# Varying an antibody Fv against an HTH luxR-type domain

The target was an HTH luxR-type domain-containing protein from a Cytophagales bacterium.

Target sequence: MAYFRGKKEAGAALSNLSERELEIIKEIAVGGSSVDIAERLHLSAHTVRTHRRNILHKLGIKNTAELIHTAMENGWI

Starting Fv, numbered sequentially along each chain: VH: EVQLVESGGGLIQPGGSLRLSCAASGLTVSRYAMSWVRQAPGKGLEWVSVIRHDGITKYADSVKGRFTISRDNSKNTLYLQMNSLRAEDTAVYYCARLLAEDGSWGQGTLVTVSS VL: DIQMTQSPSSLSASVGDRVTITCQASQDIDDDLNWYQQKPGKAPKLLIYDADSLQTGVPSRFSGSGSGTDFTFTISSLQPEDIATYYCQQDLSSSRTFGQGTRLEIK

Predicted complex (target, then binder):
Amino acid sequence: MAYFRGKKEAGAALSNLSERELEIIKEIAVGGSSVDIAERLHLSAHTVRTHRRNILHKLGIKNTAELIHTAMENGWI
Amino acid sequence: EVQLVESGGGLIQPGGSLRLSCAASGLTVSRYAMSWVRQAPGKGLEWVSVIRHDGITKYADSVKGRFTISRDNSKNTLYLQMNSLRAEDTAVYYCARLLAEDGSWGQGTLVTVSS
Amino acid sequence: DIQMTQSPSSLSASVGDRVTITCQASQDIDDDLNWYQQKPGKAPKLLIYDADSLQTGVPSRFSGSGSGTDFTFTISSLQPEDIATYYCQQDLSSSRTFGQGTRLEIK
């Protein structure tokens, strides 16, 4: 029951996140730096940092560790 | 709960080779970017090498062409092959997962390069 | 290739003093900067990540600020147990280079 509720809430938050933003979250969770993510996803480091800031803003959180924690709690990663 | 245990350090002559090992428990080395960081006696921390989760490797300029980072996923172990060793490679070598809140460091293993 | 330059290389201060250490990156690293503490014979310990985020369990007297190329680490009221060497480290790329370190002593 709680797992399905967590998925429903994560589903609502996922509708605010683009597919690209979710890819970036997954890379950060495994220790990817902005440059590494940019290389892997064929983006610029500036674009990755912009996505990171936008993700934090959309979710109302302040740092990378909170992002990873939120993503794990909600089953996004 | 996470443990990183380095081994393979010792005394070696200049030009020699050593392989360092870092046995991991409580984390899966292939899932994360894993790094070697060294510290010469009385000196600062120097990043040496990383292997990313996708297998791409990077090296500090001071070790390029001489050192090779690798991993054996079946043994959950990170390696650093060090060739053509020089006196300035003398250091304690740490393996590390460099990650905020969930980072880990080993205890280090001493490599001494001396005639 | 991102070089990190710390200042000063060493300092002495009294218990209760405000201590400030600075770090300059050779290129814009946004807020991808960490601060580590290392005591003799120990592995480094992360204190601050993302320039100003305090690692869980680290006392609130430690703080960080800055973005881009110029960063500051502060101990608001120095304690005897803060004797250590402090390092900044860029986290923009997985080539996570460190500053040369600042050795802090208590008078």

All structures and binding outcomes were computer predictions, not measurements.

## Heavy R52Y + light D30P

Heavy R52 formed salt bridges with target D36 and E39, while light D30 paired with target R53 and lay against R49. The variant ranked far worse than the starting design, which remained the baseline. No reliable binding pose emerged. Tyrosine's bulk or proline's backbone constraint may have been responsible.

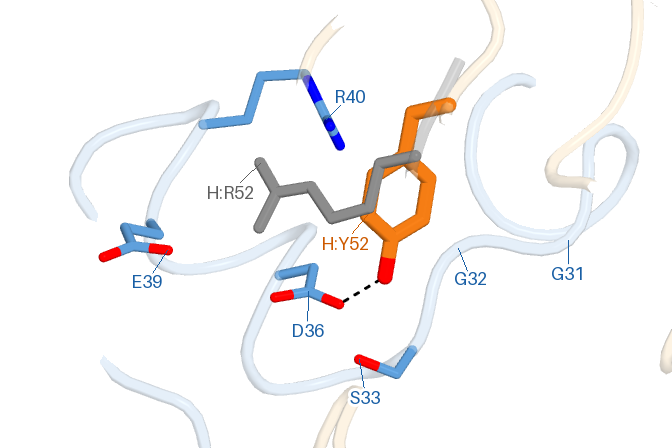
Heavy R52Y near target D36, E39 and R40, with the old side chain gray, the new one orange and target residues blue. In every panel, a dashed line is a polar contact in that particular model; the discussion ignores those that don't recur across predictions.

## Heavy R31I + heavy K58R + light L92D

Heavy R31 grazed target V30, and heavy K58 paired with target D36 and E39. Light L92 made backbone hydrogen bonds to target S33, S34 and V35 and packed against V35 and R49. This combination ranked far worse and was dropped. Its placement was uncertain, so contacts could not explain the result.

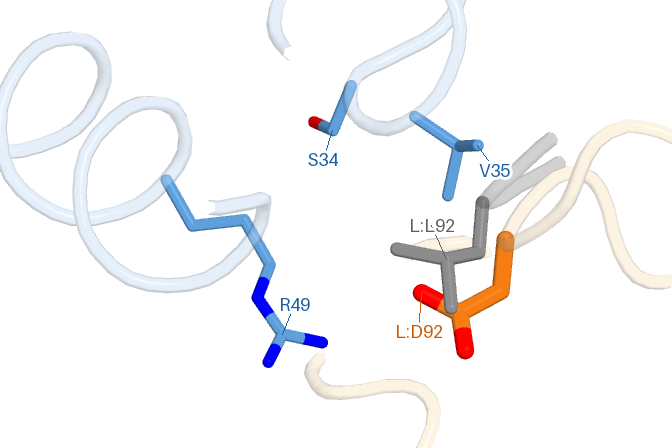
Light L92D, overlaid on the earlier pose, near target S34, V35 and R49.

## Heavy L99V + heavy E101Q + light Y49F

Heavy L99 brushed target I28, A29, G31 and I68, heavy E101 rested on target A65, and light Y49 covered target N63 and A65. Ranking better, the variant became the baseline. Light F49 kept those contacts, heavy Q101 reached target I68, and heavy V99 only skimmed target G31. Shedding a charge and a hydroxyl may have suited this largely nonpolar patch, although light D31 lost its salt bridge to target R52.

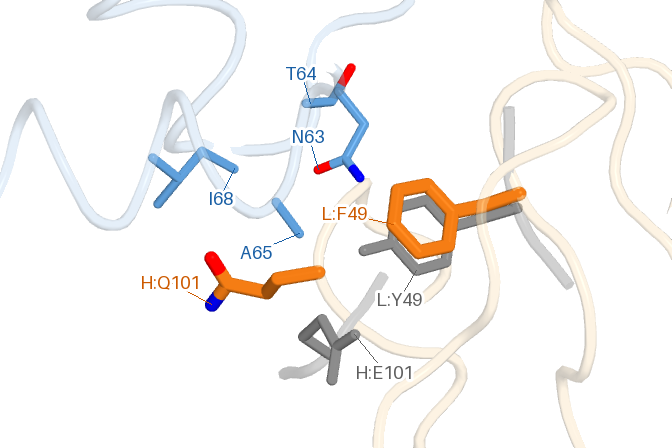
Light Y49F and heavy E101Q near target N63, T64, A65 and I68.

## Heavy G103D

Heavy G103, in CDR-H3, had no lasting target contact. Aspartate ranked worse, so glycine stayed. The new residue found no partner either, and heavy Q101 left target I68, suggesting that glycine helped shape the loop.

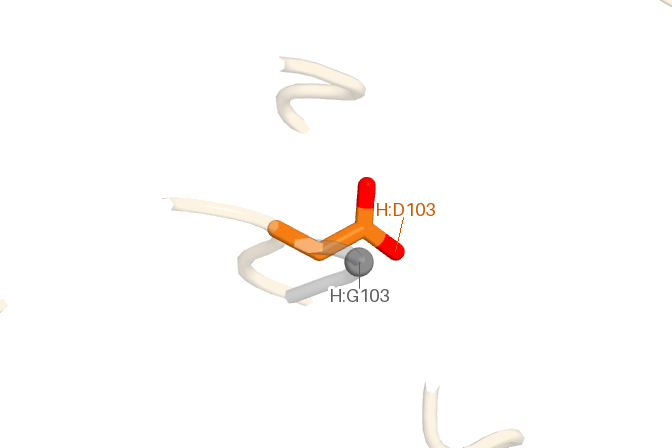
Heavy G103D, with no target residue close enough to draw.

## Light D32L + light L92E

Light D32 hydrogen-bonded to target S34 and paired with R52, while light L92 lay along target S33 to V35 and against R49. The pair ranked better and was carried forward. Light L32 packed against target R49 and R52, and light D31 regained its bridge to the latter. Light E92 kept the backbone bonds to target S34 and V35 and added a salt bridge to R49. This exchange plausibly served both parts of arginine, the charged tip and the nonpolar stem.

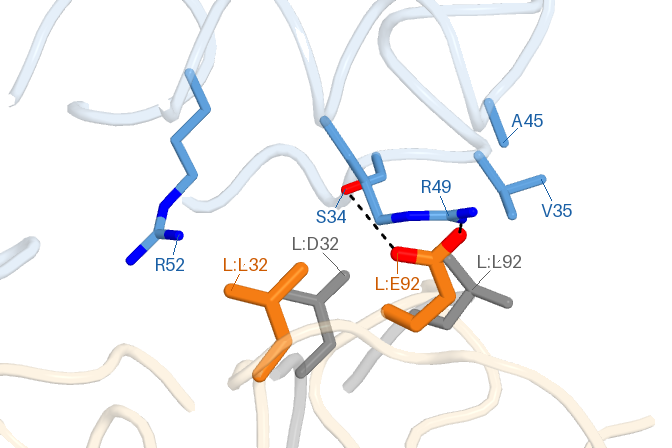
Light L92E and D32L near target S34, V35, R49 and R52.

## Heavy Y32D + light S93P + light R96K

Heavy Y32 packed on target V30, light S93 touched target V35, and light R96 hydrogen-bonded to the target G31 backbone. The result ranked far worse, leaving the baseline unchanged. No dependable pose was found. Charge beside a valine, a stiffened CDR-L3 or lysine's shorter reach could each have contributed.

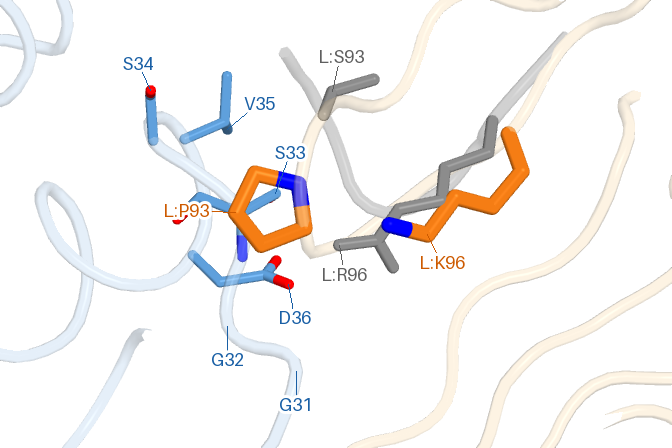
Light S93P and R96K, overlaid on the earlier pose, near target G31 through D36.

## Heavy L98F + heavy Q101N

Heavy L98 made no consistent target contact, and heavy Q101 now rested on target A65. Together the changes ranked better and were kept. Heavy F98 just reached target G31, heavy N101 stayed on target A65, and heavy A100 joined it. CDR-H3 may have settled more snugly.

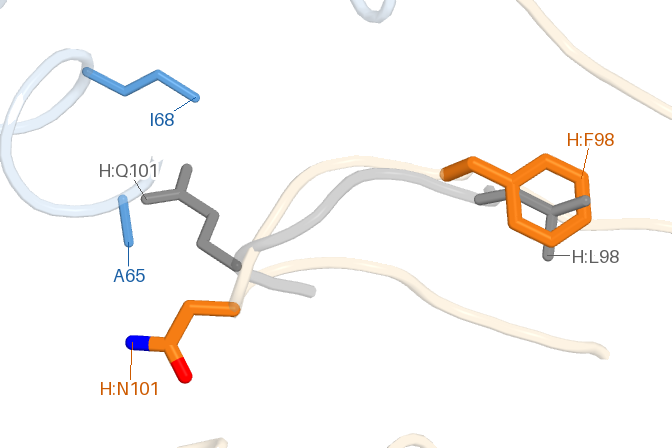
Heavy Q101N and L98F near target A65 and I68.

## Light D31N

Light D31 formed a salt bridge with target R52. Asparagine ranked about the same and was not adopted. It hydrogen-bonded to that arginine, so a neutral polar partner apparently sufficed.

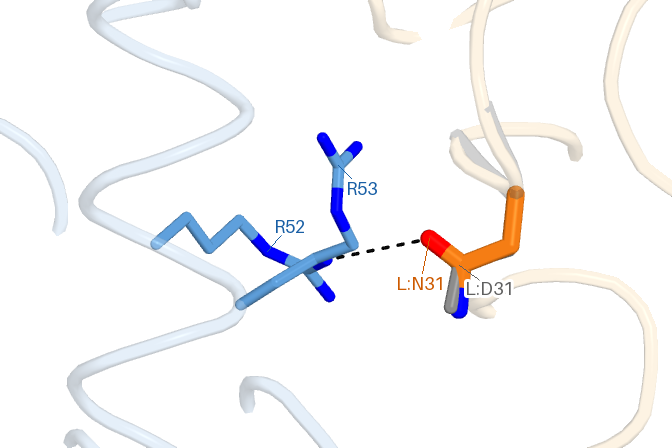
Light D31N near target R52 and R53.

## Light D30N + light L32D

Light D30 packed against target R49 and R53, and light L32 against target R49 and R52. The baseline held, as this variant ranked far worse. Light N30 lost target R53. Light D32 traded packing for a bridge to target R52, while light D31 lost its own. The aspartates may have competed for one arginine.

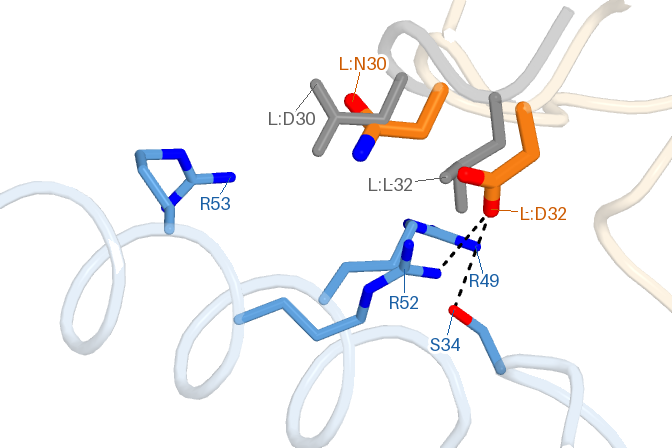
Light L32D and D30N near target S34, R49, R52 and R53.

## Heavy R52L

Heavy R52 paired with target D36 and E39 but also sat near the positive target R40. Leucine left the ranking essentially level and was not retained. It still packed on target D36, and relief from repulsion may have offset the lost salt bridges.

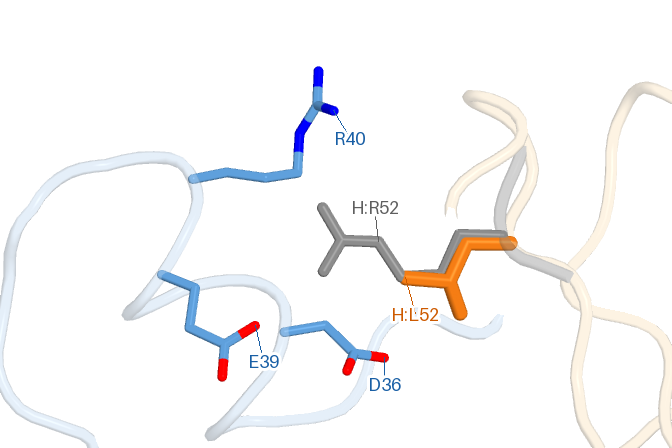
Heavy R52L near target D36, E39 and R40.

## Light D91Q

Light D91 scarcely touched target S33. Glutamine ranked better and entered the baseline. It only brushed target S33 and S34, but new packing appeared elsewhere: heavy H53 on target R40, heavy V99 on target G31, and light R96 on target S33. Heavy H53 lost its hydrogen bond to target E27. The benefit was probably indirect.

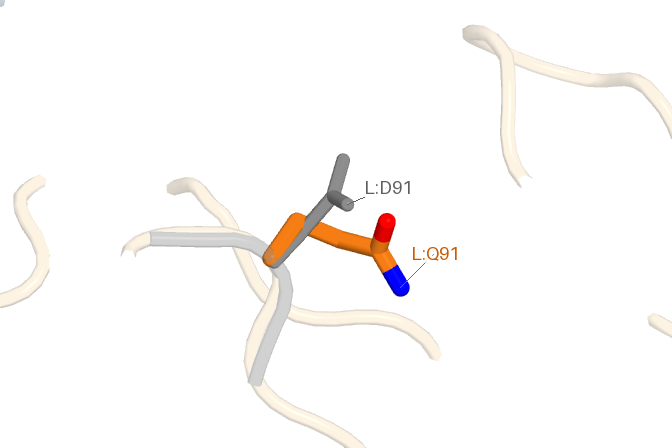
Light D91Q, with no target residue close enough to draw.

## Heavy R31S + heavy F98Y + light L32Q

Heavy R31 and F98 grazed target V30 and G31 respectively, while light L32 packed on target R52. The variant ranked far worse and was set aside. The new heavy residues stayed marginal, and light Q32 only skimmed target S34 and R52. Heavy V99 and A100 lost their packing too, so a looser fit was a plausible cause.

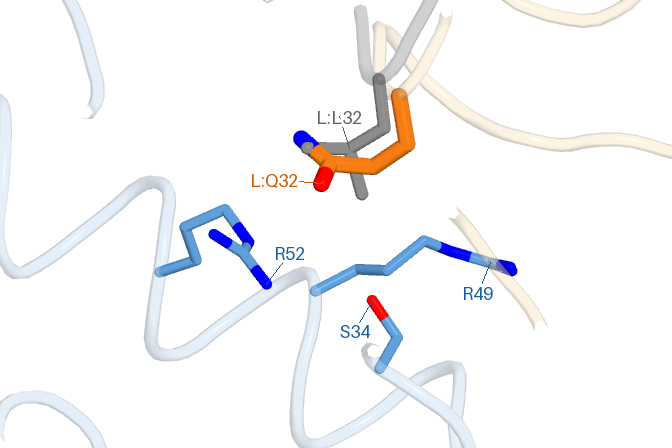
Light L32Q near target S34, R49 and R52.

## Heavy D54E + light L32Y

Heavy D54 formed a salt bridge with target R40, and light L32 lay against target R52. These changes ranked worse and were discarded. Light Y32 packed on target R49 and R52 and hydrogen-bonded to the latter, but heavy E54 lost the salt bridge. Packing by heavy H53, light D30 and light R96 also diminished, perhaps because the larger side chains displaced them.

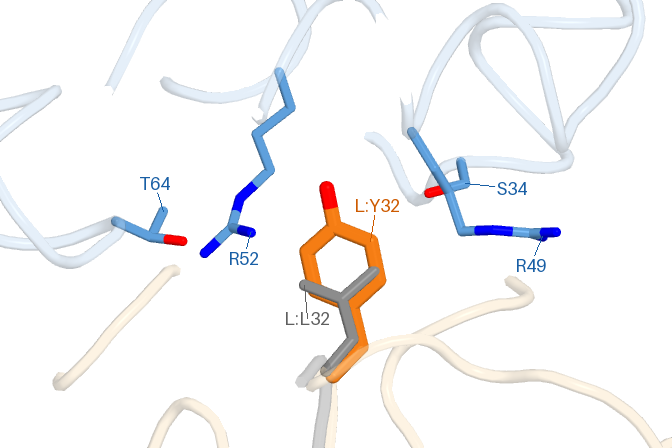
Light L32Y near target S34, R49, R52 and T64.

## Heavy F98V + light D30E + light D31E

Heavy F98 brushed target G31. Light D30 lay against target R49 and paired with R53, while light D31 bridged target R52 and R53. The variant ranked far worse and was not kept. Light E30 gained a bridge to target R49 but stopped packing on R53, and light E31 retained only target R52. Heavy K58 also lost its bridge to target D36. Preserving charge seemingly did not preserve fit, though the smaller heavy V98 may also have mattered.

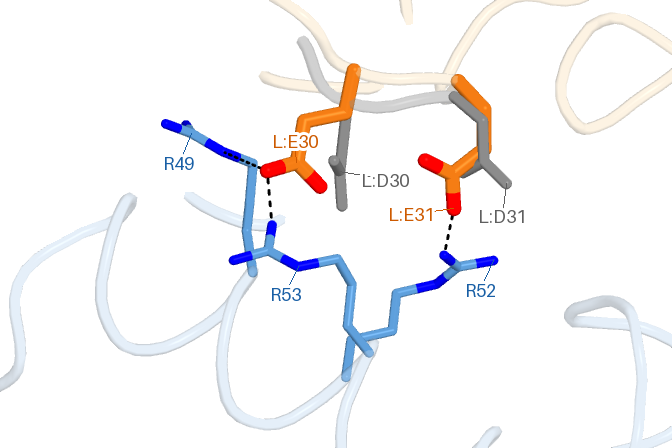
Light D30E and D31E near target R49, R52 and R53.

## Heavy R52Q

Heavy R52 still bridged target D36 and E39 while crowding R40. With glutamine the ranking was about equal, and the baseline stood. Heavy Q52 hydrogen-bonded to target D36 and R40. Like leucine, it suggested that positive charge was dispensable here.

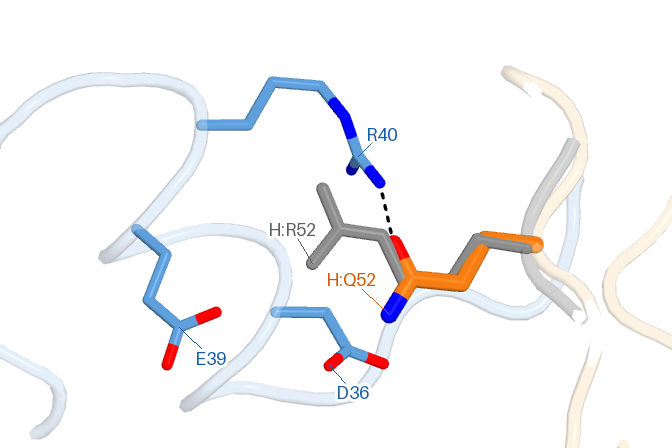
Heavy R52Q near target D36, E39 and R40.

## The overall best design

The best design carried heavy L98F + L99V + E101N and light D32L + Y49F + D91Q + L92E. It ranked far better than the start, with a confidently predicted interface.

Its sequence: VH: EVQLVESGGGLIQPGGSLRLSCAASGLTVSRYAMSWVRQAPGKGLEWVSVIRHDGITKYADSVKGRFTISRDNSKNTLYLQMNSLRAEDTAVYYCARFVANDGSWGQGTLVTVSS VL: DIQMTQSPSSLSASVGDRVTITCQASQDIDDLLNWYQQKPGKAPKLLIFDADSLQTGVPSRFSGSGSGTDFTFTISSLQPEDIATYYCQQQESSSRTFGQGTRLEIK

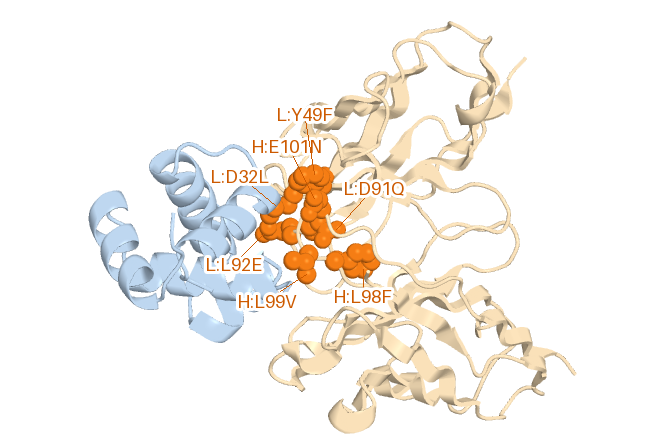
The final complex, target pale blue and binder pale orange, with side chains that differ from the start as orange spheres.

## What the predictions favored

Against target R49, R52 and R53, the predictions favored acidic side chains beside a nonpolar one: light D30, D50 and E92 with light L32. Light 31 accepted aspartate or asparagine. Around target N63 to A65, they favored uncharged packing from light F49 and heavy A100 and N101.

Backbone hydrogen bonds held the center, from heavy A33 to target V30 and from light E92 to target S34 and V35, supported by heavy Y32 and light R96. Heavy D54 and K58 supplied opposite charges to target R40 and to target D36 and E39, respectively, while heavy 52 tolerated arginine, leucine or glutamine.

Only light D91Q improved the ranking as a lone change, and only heavy G103D lowered it alone. With less certainty, since the changes came in groups, the predictions argued against prolines in the contacting light loops, lengthening well-placed aspartates, and replacing light L32 or heavy F98.